The target is an ATPase from Halomonas zhuhanensis, possibly a single domain of it.

Target sequence: MKIQTFQDLIEWTQQLHAYLAECLKHCATQQEEARAKWLLEYLADHEATLGQTVANFEKQADPKALHTWVYDYLSHVPITPHQACSSPYAEMSFDDISREIFSLHDQVIALYRYLEGRADIPEARELVNELLKLEEHEAMRLAQQINRARDL

Starting minibinder: RRYETYDALFSYPRAGRTEEDVRRLVERRLREEGLRFEILSMDIRDLGEEYSVTAEVRVYEDD

In silico complex, binder last:
């Protein structure tokens, strides 16, 4: 992974969500279990919207934050956008899909929490905190929607 | 002579390193980028299992 600035980090985050969305959309067309198919379609839309929201944060971010260099922090979150579709979602159950998606979100959240504790540059800290809050809120929203769907 | 100033964050495992070791690691990492630079400030925080570094770096343009 070639992240050298906070701008690169945000673009990595956006790409991860966007690639995941395309992956889930494709796998949904091949999934035969109705509840799993519905979940994949729901998740695909959710991830696409989240990717767009992350891109909007980049457009509004302070240039001082965006141009801050970040070295060697990705050893804590090794996933790449290409690896977001390494699971066979088209063949997975509702529960397995849910578990995998939460695991991916947890990794993104863990990276931003790690950076939040170490970004001693005010503009960079504010940006990291905003992205962390976004990711946490969206993971909570996903959990609520998945719990409702499981009960139906 | 033209230059730009950047803020930079680094992280290194503790691994028995002193703060002086960490300063040398930061300098080496910046030289590996091929930069002509001056470190204007460096704050090294010992977090127990790792060091977290915040640096202000001036980067000079080539001739």
């Amino acid at each position: 992974m070639k992240i050298q600035t906070f701008q690169d980090l945000i673009e990595w985050t956006q790409q991860l969500h966007a690639y995941l969305a395309e992956c889930l959309k494709h796998c949904a067309t091949q999934q035969e279990e109705a509840r799993a198919k519905w979940l994949l379609e729901y998740l695909a839309d959710h991830e696409a919207t989240l990717g767009q929201t992350v891109a909007n944060f980049e457009k509004q971010a302070d240039p001082k934050a965006l141009h801050t260099w970040v070295y060697d922090y990705l050893s804590h979150v090794p996933i790449t956008p290409h690896q977001a579709c390494s699971s066979p979602y088209a063949e997975m159950s509702f529960d397995d899909i849910s578990r995998e998606i939460f695991s991916l979100h947890d990794q993104v959240i863990a990276l931003y929490r790690y950076l939040e504790g170490r970004a001693d540059i005010p503009e960079a800290r504010e940006l990291v905190n905003e992205l962390l809050k976004l990711e946490e809120h969206e993971a909570m929203r996903l959990a609520q929607q998945i719990n409702r769907a499981r009960d139906l | 002579r033209r230059y730009e100033t950047y803020d930079a964050l680094f992280s290194y495992p503790r691994a028995g390193r002193t703060e002086e070791d960490v300063r040398r690691l930061v300098e080496r990492r910046l030289r590996e980028e091929g930069l002509r630079f001056e470190i204007l400030s460096m704050d090294i925080r010992d977090l127990g299992e790792e060091y977290s570094v915040t640096a202000e770096v001036r980067v000079y343009e080539d001739d």

Every structure and binding effect described here is a computed prediction, not a measurement.

We begin with F to P at position 10, in the binder's first strand. F10 rests against target Y71, and its backbone hydrogen-bonds to target Y73. The edit makes predicted binding much weaker, and the model finds no reliable placement for the variant. Proline has no amide hydrogen and restricts the backbone, so it probably disrupts this strand.

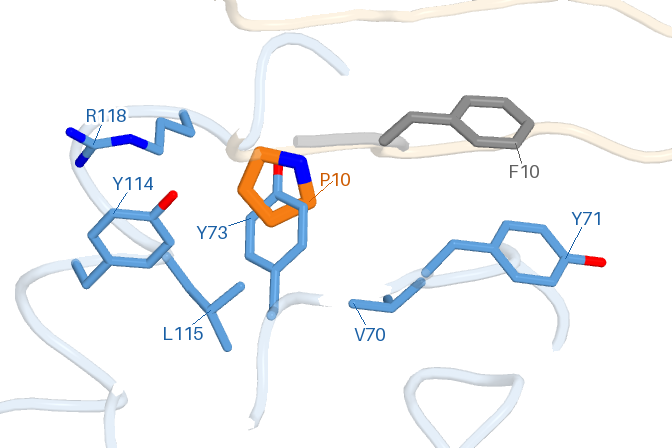
F to P at position 10, laid onto the earlier design's pose near target Y71 and Y73, with the old side chain gray, the new one orange and target residues blue. Here and below, any dashes link polar atoms that lie close in one sampled model; a bond that most other predictions lack is treated as absent in the text.

Trial 2 is A to P at position 8, where the alanine touches target W69. Per the model, binding drops far below the baseline, our best design so far. Again the pose is uncertain. Binder residues 7 and 9 both pair with the backbone of W69, and a proline between them likely distorts that pairing.

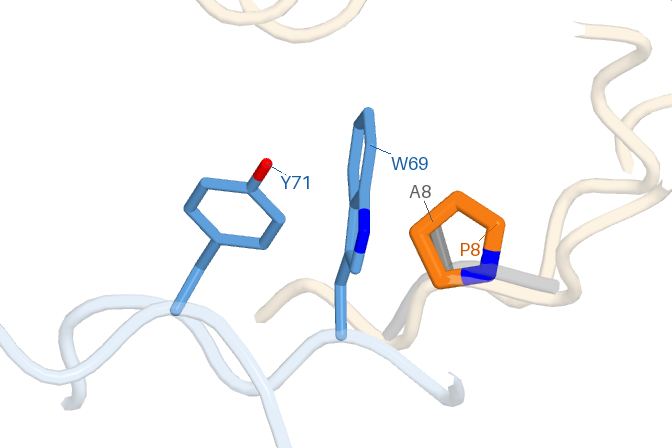
A to P at position 8, beside target W69 and Y71.

Trial 3 is D to S at position 7. Besides its backbone pairing, D7 makes a salt bridge with target K64 and touches target I121. This variant is predicted to bind more tightly, and it becomes the baseline. Serine keeps the pairing and I121, hydrogen-bonds to K64 and adds target T68, while binder S52 meets target R118. A small, neutral side chain may sit more comfortably than a charge beside the hydrophobic I121.

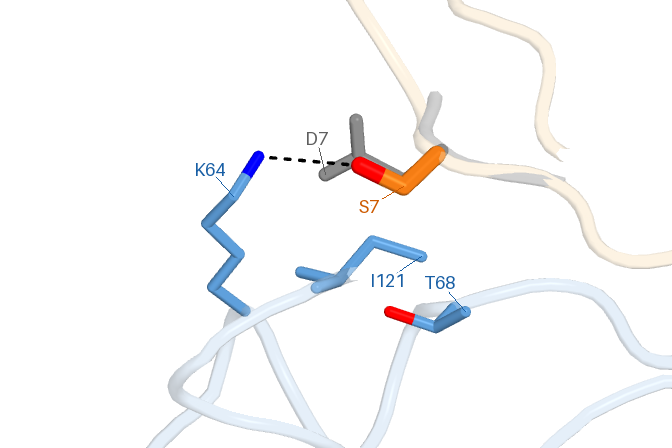
D to S at position 7, with target K64, T68 and I121.

Further along the strand, trial 4 is S to I at position 11. The serine touches target Y73 and hydrogen-bonds to target Y114. When you put in isoleucine, predicted affinity rises sharply, so we carry it forward. I11 lies against Y114 and R118 on a target helix. Binder L9 shifts from target F6 and I121 toward R118, and binder V57 reaches W69. Burying a branched hydrocarbon, which also suits a strand, is probably worth more than the lost hydrogen bond.

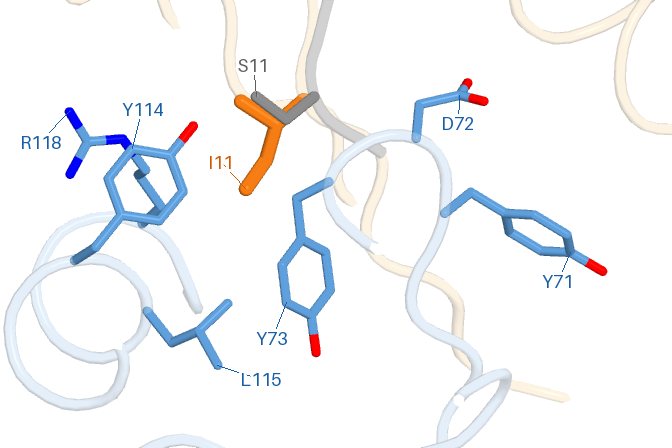
S to I at position 11, with target Y73, Y114 and R118.

Trial 5 is L to W at position 9. The leucine pairs its backbone with target W69 and Y71, and its side chain meets R118 and A119. The edit makes computed binding much weaker. Tryptophan keeps the pairing, adds target F6, V70 and L115, and hydrogen-bonds to the R118 backbone. But binder S52 and V57 lose their contacts, so the big ring may be nudging the rest of the binder away.

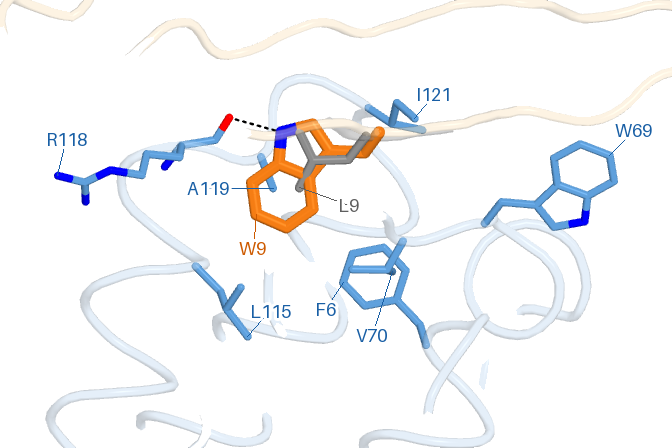
L to W at position 9, among target F6, V70, L115, R118 and A119.

Trial 6 combines L to Y at position 9, the leucine beside R118 and A119, with R to Q at position 29, a binder helix residue resting on target Y71. Per the model, binding falls steeply. Y9 reaches target F6, T68, V70 and I121 and hydrogen-bonds to the backbone of D120 and I121. Q29 only grazes target M1 and Y71, and S52 lets go of R118. The ring may be too bulky, but either edit could be responsible.

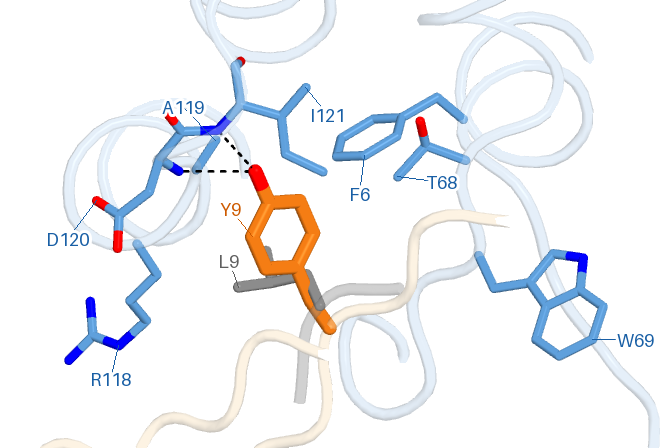
L to Y at position 9, with target F6, T68, D120 and I121.

Trial 7 pairs S to N at position 7 with T to W at position 54, in the third strand. Both old residues touch target I121, and S7 also meets T68 and pairs with W69. This variant is expected to bind far less tightly than the baseline. The new residues keep those partners and binder A8 gains Y71, but L9 loses A119, and S52 and V57 disengage. Crowding around I121 is plausible, though we cannot separate the edits.

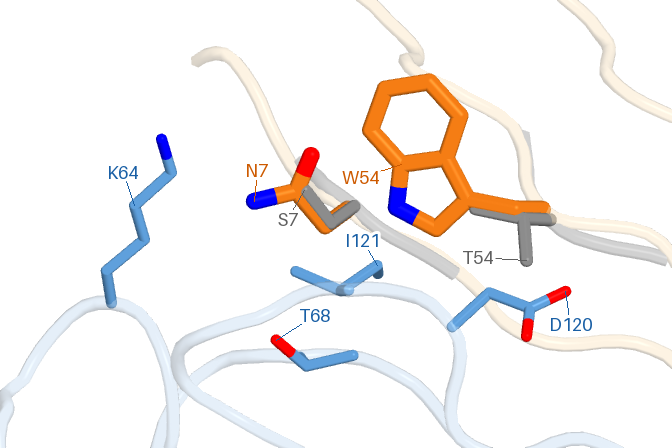
S to N at position 7 and T to W at position 54, with target T68 and I121.

Trial 8 is E to K at position 50, also in the third strand. The glutamate lies against target Y114, hydrogen-bonds to it and makes a salt bridge with R118. When you reverse that charge, predicted affinity plunges, and no dependable pose emerges. The likely cost is losing those polar bonds and placing a positive charge near an arginine.

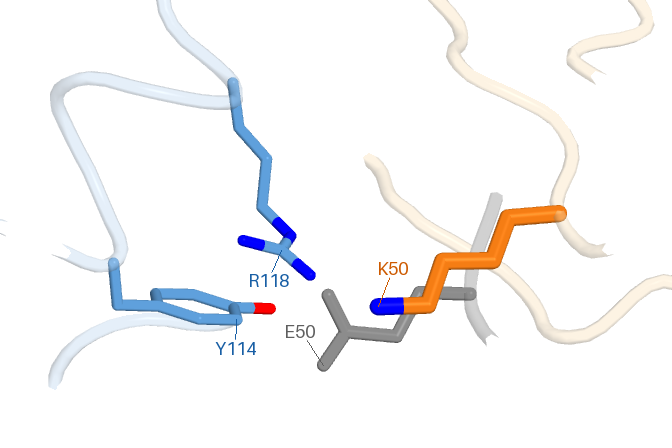
E to K at position 50, near target Y114 and R118.

Trial 9 brings S to R at position 7, beside target T68 and I121, together with A to L at position 8, against W69. The pair makes modelled binding much weaker. R7 forms a salt bridge with target E123 but leaves T68, L8 stays on W69, and S52 and V57 lose their partners. Either larger side chain might keep the strand from seating properly.

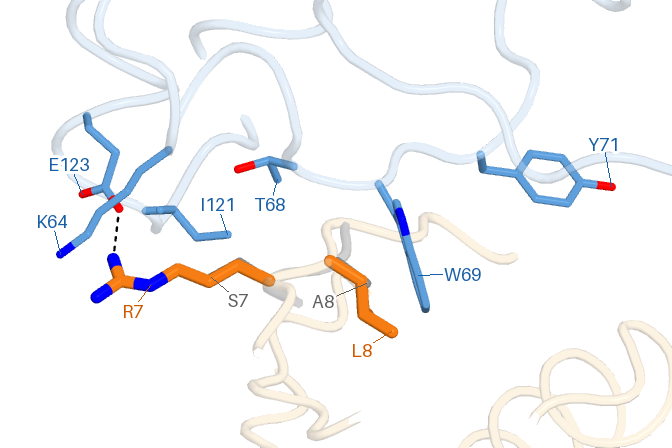
S to R at position 7 and A to L at position 8, with target T68, W69 and E123.

Trial 10 is E to I at position 50, replacing the glutamate that bonds to target Y114 and R118. Per the model, binding moves a long way down. Isoleucine touches R118 but makes neither polar bond. Binder I11 gains backbone pairing with Y71, while S52 and V57 lose contact. Since a neutral residue also suffers, the glutamate's own bonds seem to matter.

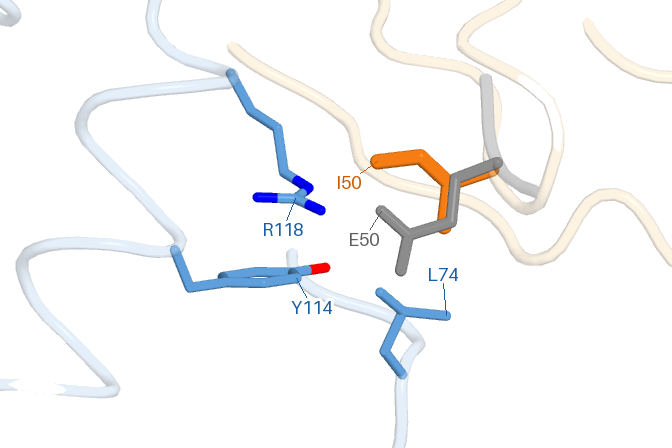
E to I at position 50, with target Y114 and R118.

Trial 11 is L to A at position 47, in a binder loop that leans on target R118. Taken alone, this edit is predicted to loosen binding. Alanine keeps no lasting contact with the target. Leucine probably helps by covering the hydrocarbon stem of the arginine.

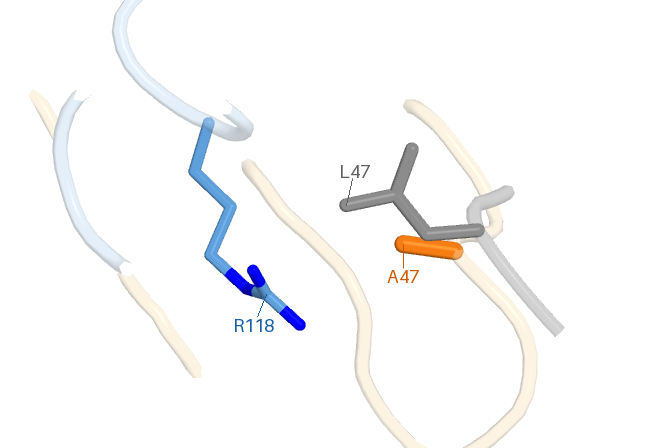
L to A at position 47, near target R118.

Trial 12 combines L to D at position 9, beside target R118 and A119, with Y to H at position 12, which only brushes target D72. When you put both in, predicted affinity falls sharply. H12 touches and hydrogen-bonds to Y71. D9 bonds to the backbone of D120 and I121, but loses its pairing with Y71 and sits near the negative D120, while I11 leaves Y114. A charge in this hydrophobic spot is the natural suspect, though the histidine may contribute.

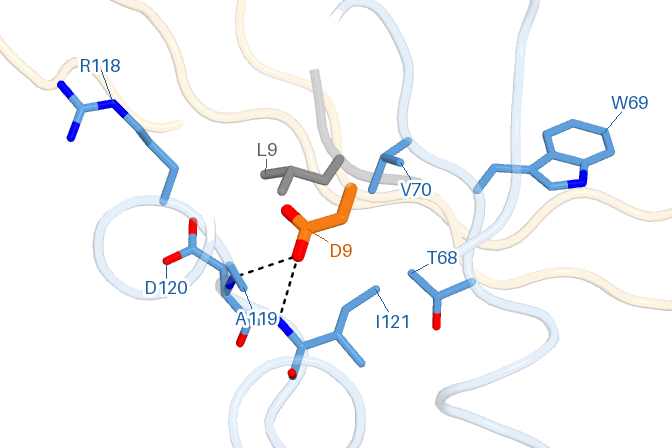
L to D at position 9, with target A119, D120 and I121.

Trial 13 is E to V at position 50, again replacing the partner of target Y114 and R118. The edit makes predicted binding weaker, though less drastically than lysine or isoleucine. Valine touches target L74 instead, and S52 loses R118. Binder I11 gains backbone bonds to Y71 and Y73, and Y12 meets Y73, which may partly offset the missing carboxylate.

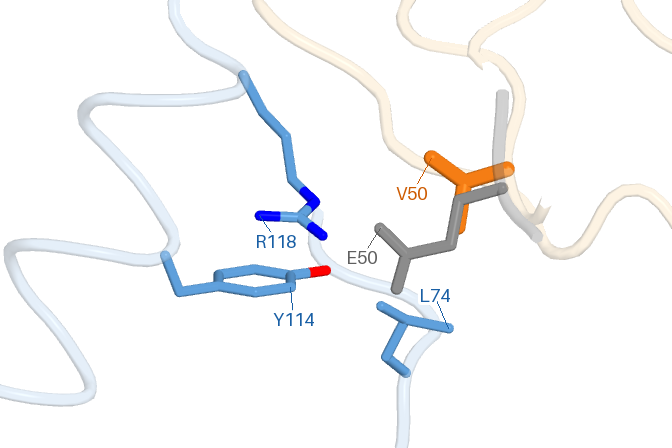
E to V at position 50, with target L74, Y114 and R118.

Trial 14 is A to I at position 8, the alanine against target W69. Per the model, binding ends up far below the baseline. Isoleucine touches both W69 and Y71, and binder E56 gains a salt bridge with K64, but binder L30 and V57 both lose W69. The extra bulk seems to keep that tryptophan from nestling into the binder.

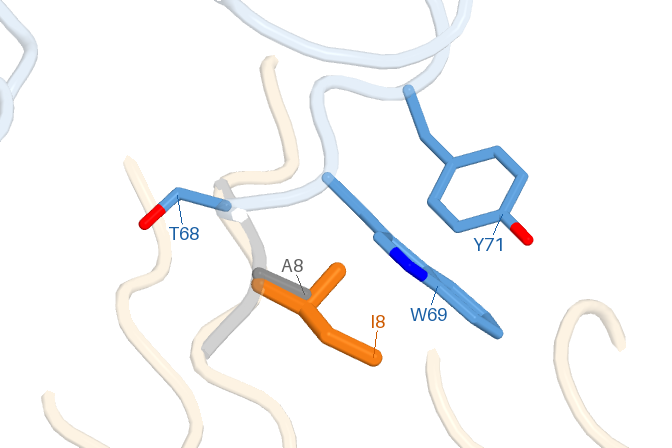
A to I at position 8, with target W69 and Y71.

Trial 15 is E to N at position 49, a loop residue with no persistent target contact. This variant is expected to bind more tightly, and it becomes the baseline. Asparagine makes no lasting contact either, although binder L35 now touches target I3. The contacts do not really explain the gain; perhaps asparagine suits the loop's shape.

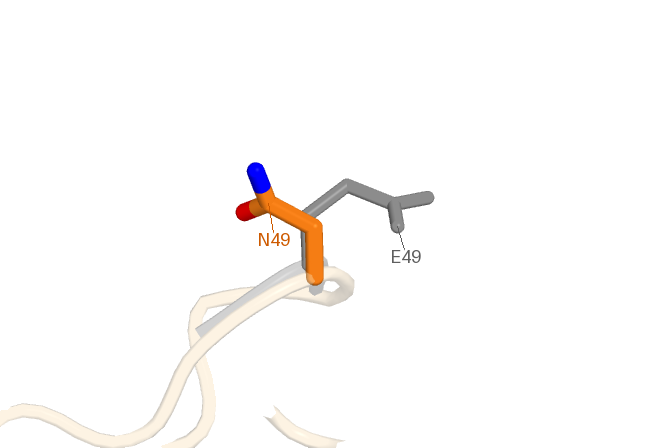
E to N at position 49, with no target residue close enough to draw.

Trial 16 is A to L at position 8, against target W69, this time on its own. When you put in leucine, computed affinity drops steeply. L8 touches W69 and Y71, but L30 loses W69 and L35 loses I3. As with isoleucine, there seems to be too little room, which could also account for trial 9.

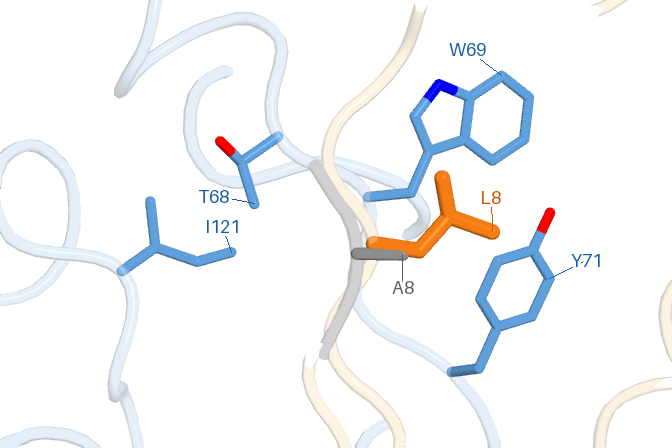
A to L at position 8, with target W69 and Y71.

Trial 17 is L to A at position 9, whose side chain in this baseline meets target V70, R118 and A119. The edit makes predicted binding much weaker, and the model cannot place the binder with confidence. Alanine presumably leaves a hollow. With the larger and charged replacements also faring poorly, this site appears to want a hydrophobe of about leucine's size.

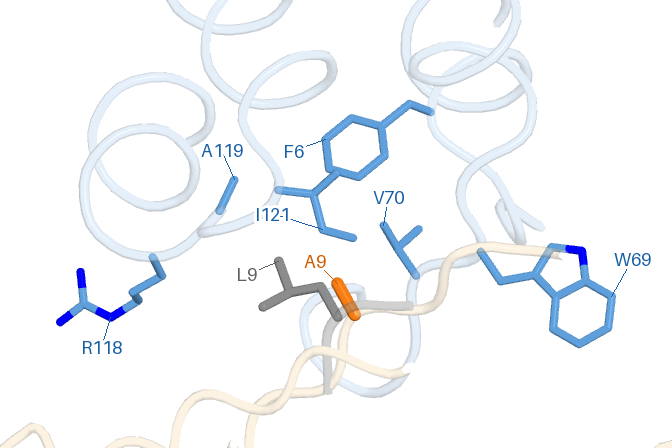
L to A at position 9, with target V70, R118 and A119.

Trial 18 pairs F to L at position 10 with E to D at position 33, in the binder's helix. Both old residues touch target Y71, and E33 also meets target M1 and I3. Per the model, binding moves upward, and both edits join the baseline. L10 stays on Y71, while D33 keeps M1 and I3 and now hydrogen-bonds to Y71. The smaller pair may fit the tyrosine better, but we cannot credit either edit alone.

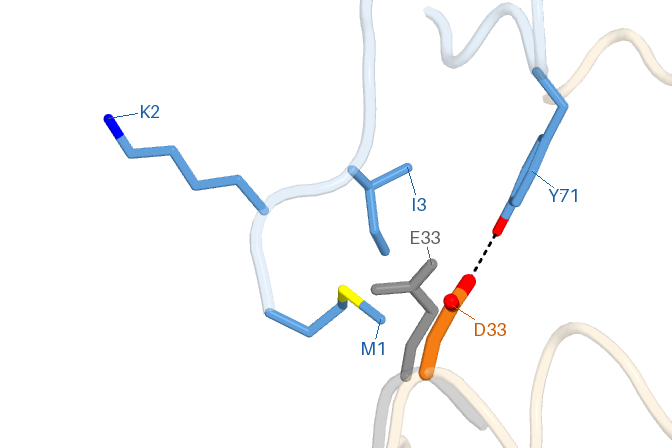
E to D at position 33, with target M1, I3 and Y71.

Trial 19 combines L to M at position 10 with R to I at position 29. Both old residues rest on target Y71, and R29 now also makes a salt bridge with D72. This variant is predicted to bind far less tightly. Both replacements still touch Y71, but the salt bridge is gone, and D33 and L35 lose I3. Losing the arginine is a plausible cause, although methionine may share the blame.

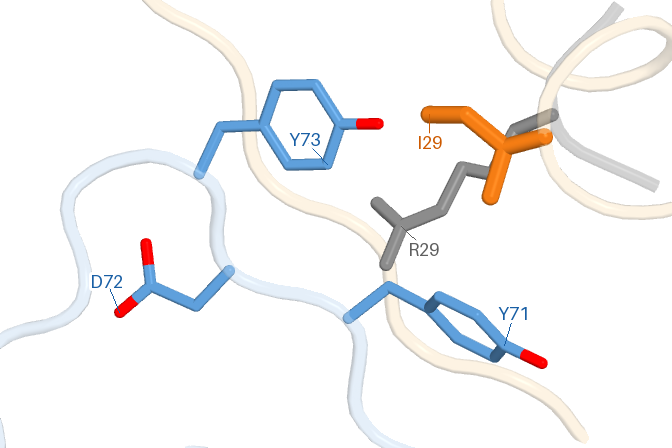
R to I at position 29, with target Y71 and D72.

The best design overall is therefore the one from trial 18, carrying S7, L10, I11, D33 and N49. It has a confidently modelled interface and is predicted to bind much more strongly than the start.

Final sequence: RRYETYSALLIYPRAGRTEEDVRRLVERRLREDGLRFEILSMDIRDLGNEYSVTAEVRVYEDD

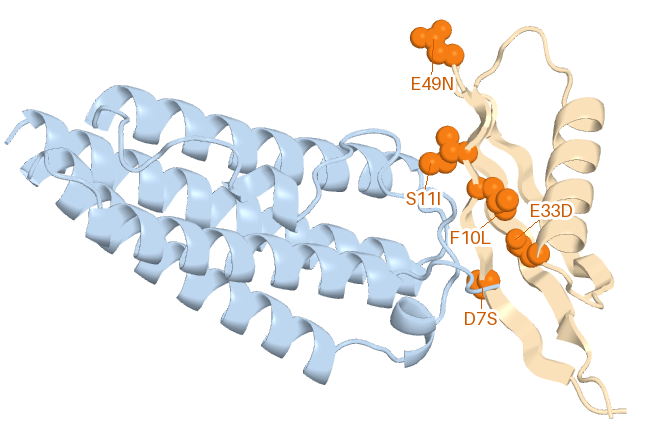
The whole final complex, with the target pale blue, the binder pale orange and the side chains that differ from the start as orange spheres.

So what does this target want? The predictions favor a proline-free strand whose positions 7 and 9 pair with the backbone of target W69 and Y71. Along it, they favor small, neutral serine at 7, alanine at 8, leucine at 9, and hydrophobic isoleucine at 11 against target Y114 and R118. Target W69 is cradled by binder Y6, A8, L30, L35, V57 and V59. Target Y71 is flanked by L10, R29 and D33, although those choices were only tested in pairs. Around target R118, the predictions favor leucine at 47 and glutamate at 50, with asparagine nearby at 49 for reasons that remain unclear.

They argue against extra bulk at 8, a much larger, smaller or probably charged residue at 9, and a positive or hydrophobic replacement at 50. Be wary, too, of an edit that gains contacts for itself while its neighbours lose theirs.